Scientist: The target is the MD-2-related lipid-recognition domain-containing protein from Muscinae: MFVNASWTDNRPDFIVNMTFSDQGSIYSETTVVREIAFPIAKFLITQKELGAKPLTLYNISARLCDISAVFNKVPLIKQAYLAATKQSNLSFDCPLKPGFYTMRNLKISSRNPVWGIMNRPKVSYTIMGGMYEEVIGKSNITLTTYAFTMKVIKKTCRD

The starting minibinder is: MSEIKKEFKEVVKELLKKYGDPDTVGEALEELREKDPERGKKHAQVMTMALMNLTAEEIYEVMIEVAKEIGNEELLKELEEMQ

A model of the two together, with the target as the first chain:
Amino acid sequence: MFVNASWTDNRPDFIVNMTFSDQGSIYSETTVVREIAFPIAKFLITQKELGAKPLTLYNISARLCDISAVFNKVPLIKQAYLAATKQSNLSFDCPLKPGFYTMRNLKISSRNPVWGIMNRPKVSYTIMGGMYEEVIGKSNITLTTYAFTMKVIKKTCRD
Amino acid sequence: MSEIKKEFKEVVKELLKKYGDPDTVGEALEELREKDPERGKKHAQVMTMALMNLTAEEIYEVMIEVAKEIGNEELLKELEEMQ
Repeated sequence: MFVNASWTDNRPDFIVNMTFSDQGSIYSETTVVREIAFPIAKFLITQKELGAKPLTLYNISARLCDISAVFNKVPLIKQAYLAATKQSNLSFDCPLKPGFYTMRNLKISSRNPVWGIMNRPKVSYTIMGGMYEEVIGKSNITLTTYAFTMKVIKKTCRD
Repeated sequence: MSEIKKEFKEVVKELLKKYGDPDTVGEALEELREKDPERGKKHAQVMTMALMNLTAEEIYEVMIEVAKEIGNEELLKELEEMQ
């Protein structure tokens, strides 16, 4: 279950629309109007338990063309990433070419071993990140940011 | 082999014995934390350390090993199909 979802874009050059489902799906549409020569992807996951300080699980920054190798190592998102790429035309290239890109997440099965072991009633996971353009001799340009929190849903039936 | 991977295996084995179902491991952990807060906190720390330090492949390996050791053939099939 997703809560507190937000995102930004950088219009007119980088246009993002996102939809977050209560059932664990993310759908996004991204219009890239101009070529992004040096795209940087950032990804931060924190764990928050009631009564405790947030704990950073992963804090990753990589070129877009290197990010798929990173996702394959992140236990919480590997299966969601693999499912999403089956139903999308995502591009993980440097440079990122103009185009219309979509991503459709499949619902994560409660039988997923990694999700199952992290499925705790009093714990939430916040995912924050974005994409930036590295510009030689200047500060990075923010293209998009996103933030959302995942909460555990008690098992009531098998999906 | 890392100490974290070994500790993770022990924790998961204990929790899976209680329900025998991967999607109930988190519930089992929270029940343990309510009944025995110190032991439950230690187990929760091990689970978190595993997430931070093990790859997805390492976690799958441990889950497969546990399924074999507890004799859960249905779970073993499921895990092997997901790889």

All structures and binding outcomes here are computed, not measured.

What does p.Asp23Ser + p.Glu30Met + p.Ala56Trp do to the binder?

Colleague: Predicted affinity is essentially unchanged, so the start remains the reference. In helix 4, Trp56 extends alanine's contact with target Pro75 and Lys78 to Gln79, Asn112 and Val114. The helix 2 mutations give up salt bridges to target Lys155 and Arg120, so gains and losses may cancel.

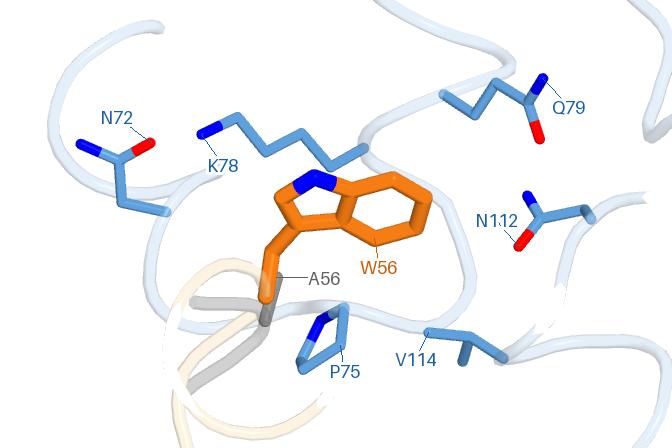
The p.Ala56Trp site near target Pro75, Lys78 and Gln79, with the old side chain gray, the new one orange and target residues blue. Throughout, dashed lines are the polar contacts of just the one model drawn; some don't hold up in repeat predictions, and the text doesn't count them.

Scientist: And p.Ala56Leu alone?

Colleague: It is predicted to strengthen binding and becomes the reference. Leucine keeps target Pro75 and Lys78 and reaches Gln79. It probably covers this helical surface better than alanine, although binder Glu30 loses its salt bridge to target Arg120.

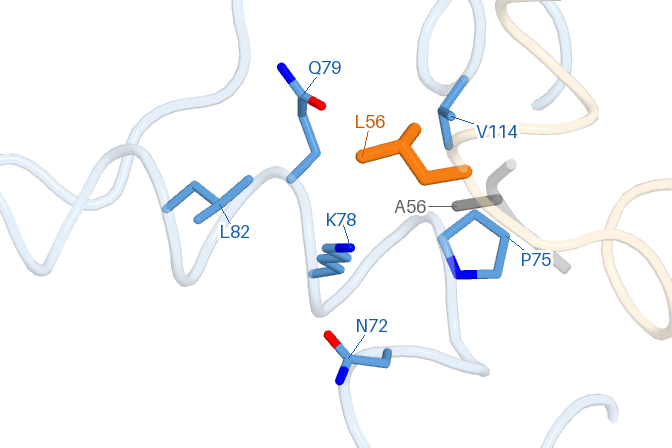
The p.Ala56Leu site beside target Pro75, Lys78 and Gln79.

Scientist: What about p.Leu51Glu, in helix 3?

Colleague: Predicted affinity drops sharply, and the binder cannot be placed reliably on the target. Leu51 rests against target Met118 while its backbone hydrogen-bonds to target Tyr58. Burying a charge in that nonpolar setting is probably costly.

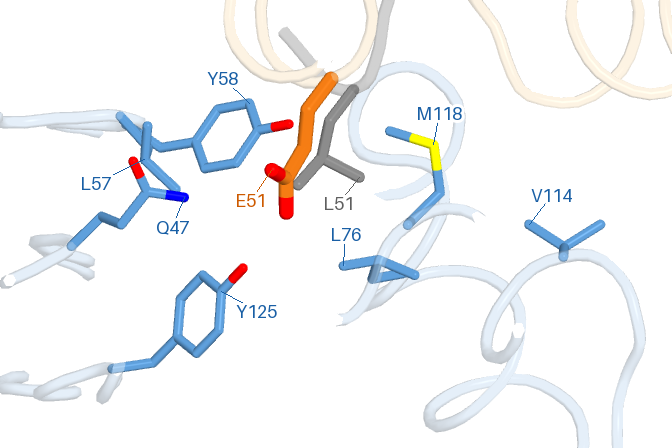
The p.Leu51Glu site among target Tyr58, Leu76 and Met118.

Scientist: How does p.Leu29Thr + p.Met47Leu fare?

Colleague: It scores above the reference and replaces it. Leu47 in helix 3 keeps methionine's contact with target Ile117, while Thr29 in helix 2 lets go of target Arg120. Binder Gly26 and Glu27 gain hydrogen bonds to the backbone of target Gly116 and Lys155, respectively. Helix 2 may sit better, but neither mutation can be credited alone.

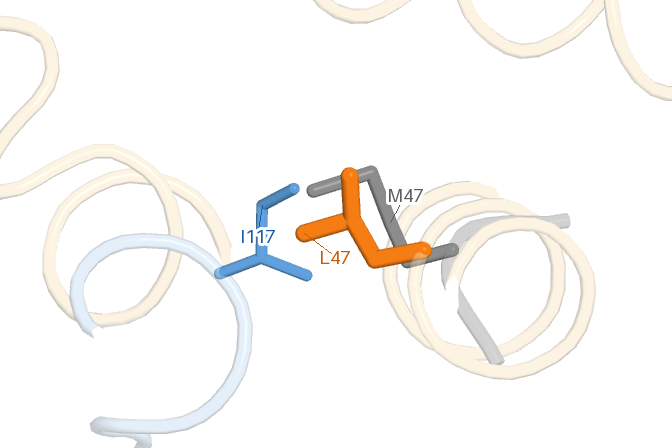
The p.Met47Leu site next to target Ile117.

Scientist: What happens with p.Glu30Asp + p.Met52Gln?

Colleague: Predicted binding holds level, and the reference stays. Like Glu30 in the reference, Asp30 pairs with target Arg120, but it avoids the like charge of target Glu49 and hydrogen-bonds to the backbone of target Lys122. In helix 3, Gln52 keeps target Leu57 and bonds to the backbone of target Thr56. The extra bonds bring no clear net gain.

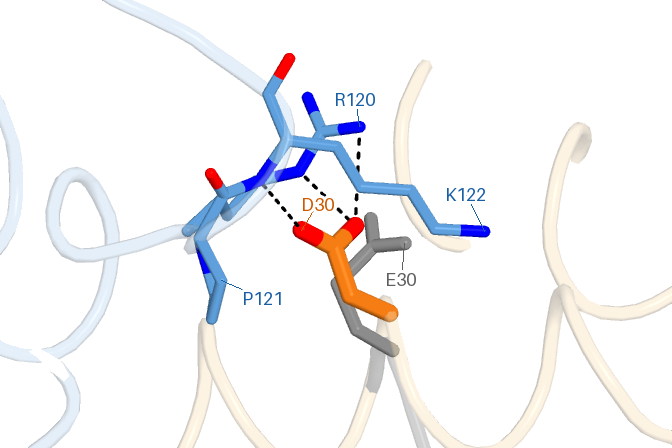
The p.Glu30Asp site by target Arg120, Pro121 and Lys122.

Scientist: And p.Asp23Ser + p.Glu27Val + p.Glu30Asp, all in helix 2?

Colleague: This mutant is expected to enhance affinity and is the new reference. Ser23 gives up salt bridges to target Arg111 and Lys155. Val27 trades glutamate's hydrogen bonds for packing against target Pro121, Lys154, Thr156 and Cys157, plus a backbone bond with target Asn119. Asp30 again engages target Arg120 and Lys122, while binder Glu31 gains target Cys157 and binder Glu34 pairs with target Lys122. A snugger fit against these loops may explain it, though valine's share is not isolated.

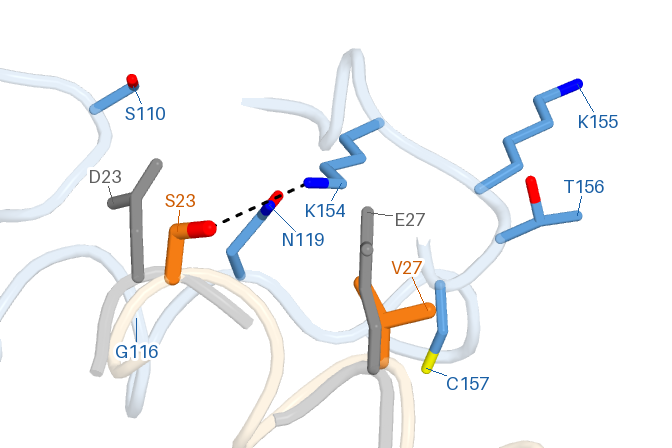
The p.Glu27Val and p.Asp23Ser sites near target Asn119, Lys154, Thr156 and Cys157.

Scientist: What of p.Lys41Arg + p.Ala44Asp + p.Lys77Arg?

Colleague: It is computed to be strongly unfavorable. Positions 41 and 77 stay off the target. In helix 3, Ala44 only grazes target Arg120, whereas Asp44 forms a salt bridge with it. However, binder Asp30 loses target Lys122 and binder Ile59 loses target Ile117, suggesting a disturbed fit.

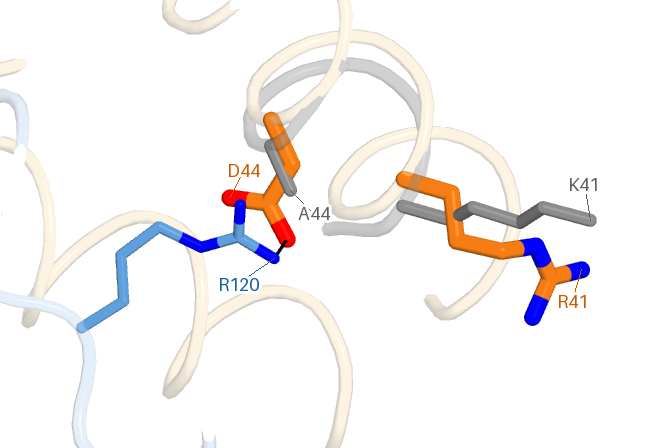
The p.Ala44Asp and p.Lys41Arg sites, with target Arg120.

Scientist: How about p.Val11Ala + p.Lys13Arg + p.Pro22Val?

Colleague: Predicted affinity decreases. The helix 1 positions, 11 and 13, have no lasting target contact, and Val22 in helix 2 touches target Pro113 as proline does. Binder Val27 and Glu31 lose target Cys157, for reasons the mutated residues' contacts don't reveal.

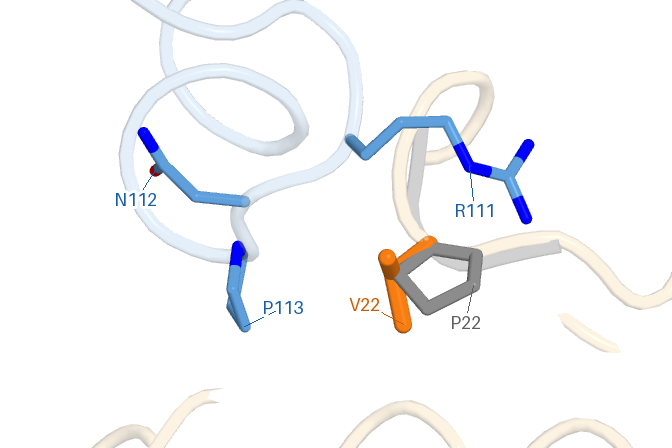
The p.Pro22Val site near target Arg111, Asn112 and Pro113.

Scientist: And p.Thr24Asn + p.Ala44Asp?

Colleague: The pair scores far below the reference. Asp44 again bridges to target Arg120. In helix 2, Asn24 loses threonine's contact with target Cys157, as do binder Val27 and Glu31. Either mutation could be responsible.

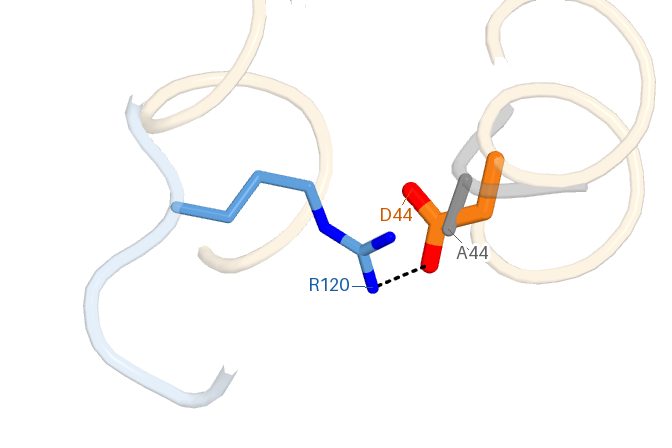
The p.Ala44Asp site beside target Arg120.

Scientist: What does p.Leu15Ala + p.Thr48Arg + p.Met52Gln do?

Colleague: It is predicted to weaken binding. In helix 3, Arg48 exchanges threonine's hydrogen bond to target Gln47 for contact with target Leu55 and Leu57, perhaps poor company for a charge. Gln52 bonds to the backbone of target Thr56 and Leu57. Position 15 is off the interface, though shrinking it might loosen the binder's core.

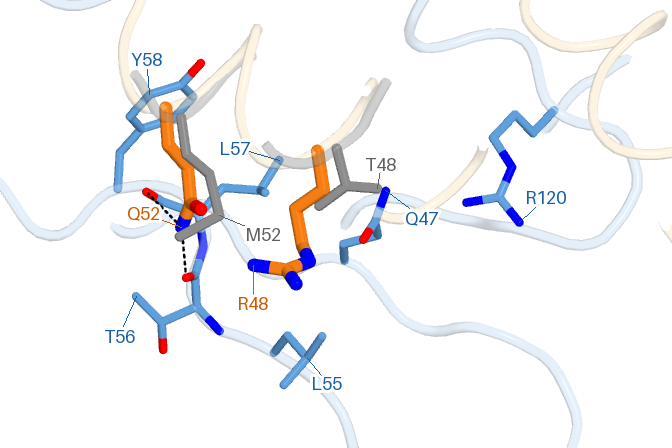
The p.Met52Gln and p.Thr48Arg sites near target Gln47, Leu55, Thr56 and Leu57.

Scientist: And p.Val12Ile + p.His43Val + p.Met52Gln?

Colleague: This is computed to be unfavorable. Gln52 makes the same backbone bonds, and positions 12 and 43 do not engage the target. Binder Asp21 loses its salt bridge to target Arg111, and binder Val27 loses target Cys157. The cause is unclear, since Gln52 also appears in a neutral mutant.

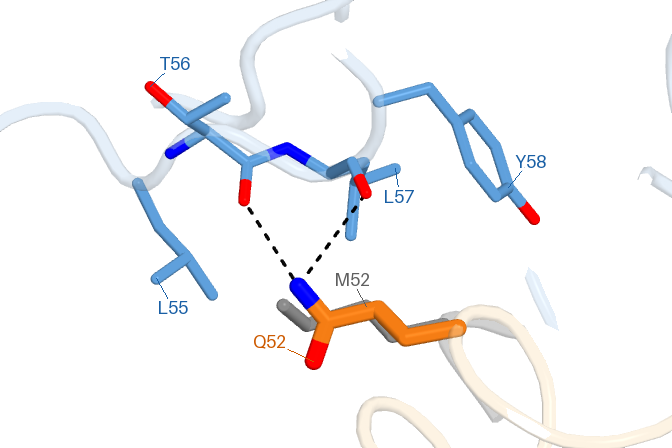
The p.Met52Gln site along target Leu55, Thr56, Leu57 and Tyr58.

Scientist: What about p.Gly26Asn + p.Glu31Leu + p.Leu56Gln?

Colleague: Expect a large reduction in affinity. Asn26 keeps the backbone bond with target Gly116 and adds a bond to target Asn119, but binder Val27 loses both Asn119 and Pro121 on the target, perhaps through crowding. Leu31 drops glutamate's hydrogen bond to target Cys157. Gln56 gains target Lys73 but sets a polar group against target Pro75. Any of these could contribute.

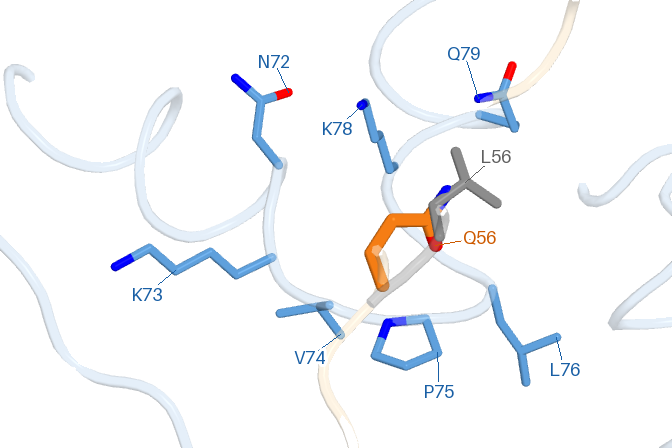
The p.Leu56Gln site near target Lys73, Pro75 and Lys78.

Scientist: How does p.Thr24Asn + p.Thr48Arg compare?

Colleague: Predicted affinity falls steeply. Asn24 leaves target Cys157 and merely brushes target Lys155, while Arg48 again abandons target Gln47 for Leu55 and Leu57. The threonines seem better fitted to these sites, although neither is changed alone.

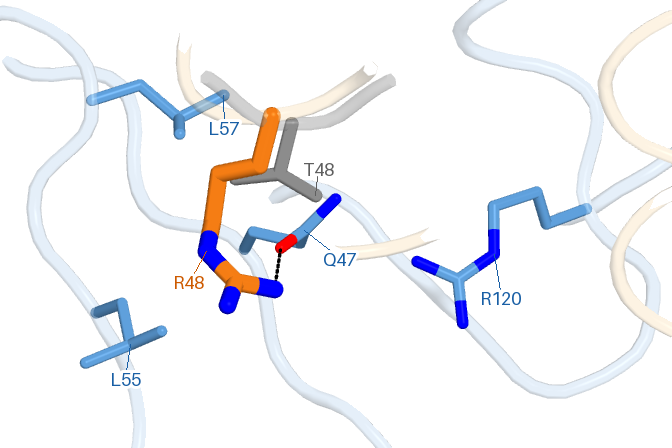
The p.Thr48Arg site by target Gln47, Leu55 and Leu57.

Scientist: And p.Ala44Asp by itself?

Colleague: It is predicted to weaken binding greatly, so it could account for both earlier mutants carrying it. The salt bridge to target Arg120 forms, but aspartate also lies near negatively charged target Glu49. Binder Thr48 loses target Gln47, and binder Ile59 and Met63 lose target Ile117. The new ion pair apparently cannot repay the disruption around it.

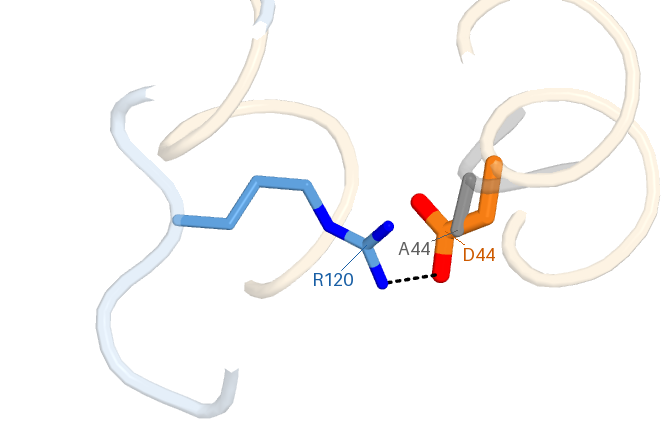
The p.Ala44Asp site with target Arg120.

Scientist: What follows from p.Ala28Val + p.Glu57Tyr + p.Tyr60Ser?

Colleague: The computed effect is very unfavorable. In helix 4, Tyr57 forfeits the salt bridge to target Lys78, and Ser60 loses tyrosine's hydrogen bond to target Asn112 and its contact with target Pro113. Position 28 in helix 2 remains marginal, so the helix 4 losses are the likelier cause.

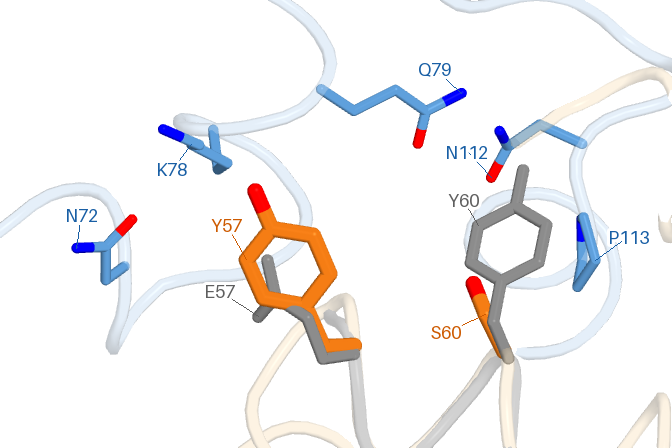
The p.Tyr60Ser and p.Glu57Tyr sites near target Lys78, Asn112 and Pro113.

Scientist: And p.Pro22Glu + p.Glu31Gln + p.Arg33Glu, in helix 2?

Colleague: That mutant scores below the reference. Glu22 loses target Pro113, and Gln31 loses target Cys157. Glu33 turns a salt bridge with target Glu49 into a likely repulsion. It pairs with target Lys122, but binder Glu34 loses that same partner.

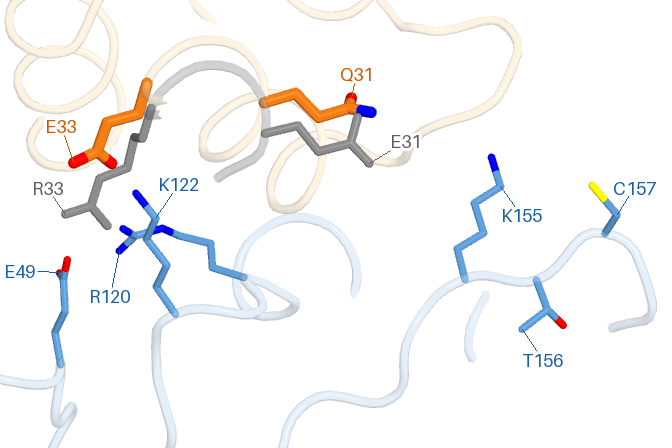
The p.Arg33Glu and p.Glu31Gln sites near target Glu49, Lys122 and Cys157.

Scientist: What about p.Val25Ala + p.Gly26Leu + p.Ala28Val?

Colleague: These are expected to reduce affinity severely. Positions 25 and 28 lose only faint contacts, but Leu26 loses glycine's backbone bond with target Gly116, and binder Val27 loses its own with target Asn119. As with asparagine, a side chain at 26 may keep helix 2 from settling against the loop.

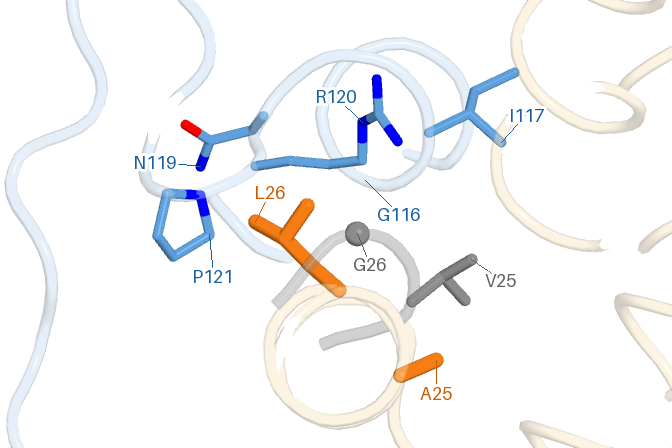
The p.Gly26Leu and p.Val25Ala sites by target Gly116, Ile117 and Asn119.

Scientist: And p.Tyr60Thr?

Colleague: Predicted affinity decreases. Like serine, threonine seems too short to replace tyrosine's hydrogen bond to target Asn112 and its ring's contact with target Pro113.

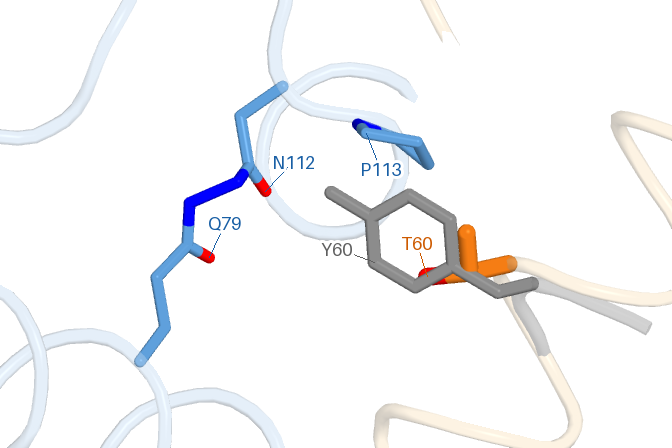
The p.Tyr60Thr site near target Gln79, Asn112 and Pro113.

Scientist: Which design comes out best overall?

Colleague: The one carrying p.Asp23Ser + p.Glu27Val + p.Leu29Thr + p.Glu30Asp + p.Met47Leu + p.Ala56Leu, which is predicted to bind far more strongly than the start: MSEIKKEFKEVVKELLKKYGDPSTVGVATDELREKDPERGKKHAQVLTMALMNLTLEEIYEVMIEVAKEIGNEELLKELEEMQ

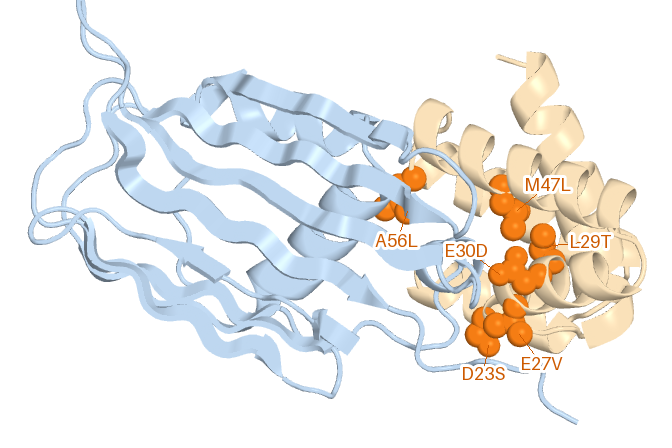
The final complex, with the target pale blue, the binder pale orange and side chains that differ from the start as orange spheres.

Scientist: So what does this target want from a binder?

Colleague: The predictions favor a nonpolar center, with binder Leu47, Leu51, Ile59 and Met63 around target Ile117 and Met118. Single mutations support leucine at 51, leucine at 56 against target Pro75 and Lys78, tyrosine at 60 reaching target Asn112 and Pro113, and alanine over aspartate at 44.

Combined mutations suggest, less firmly, that helix 2 should lie close to the target's loops, with glycine at 26, valine at 27, and Thr24 and Glu31 against target Cys157. They also favor keeping binder Thr48 by target Gln47. The best design matches charges by pairing binder Asp30, Arg33, Glu34 and Glu57 with target Arg120, Glu49, Lys122 and Lys78, respectively.

The predictions argue against acidic residues at binder positions 44 and 51, short side chains at 60 and, probably, bulk at 26. A new salt bridge or hydrogen bond is not expected to help if it unsettles the surrounding fit.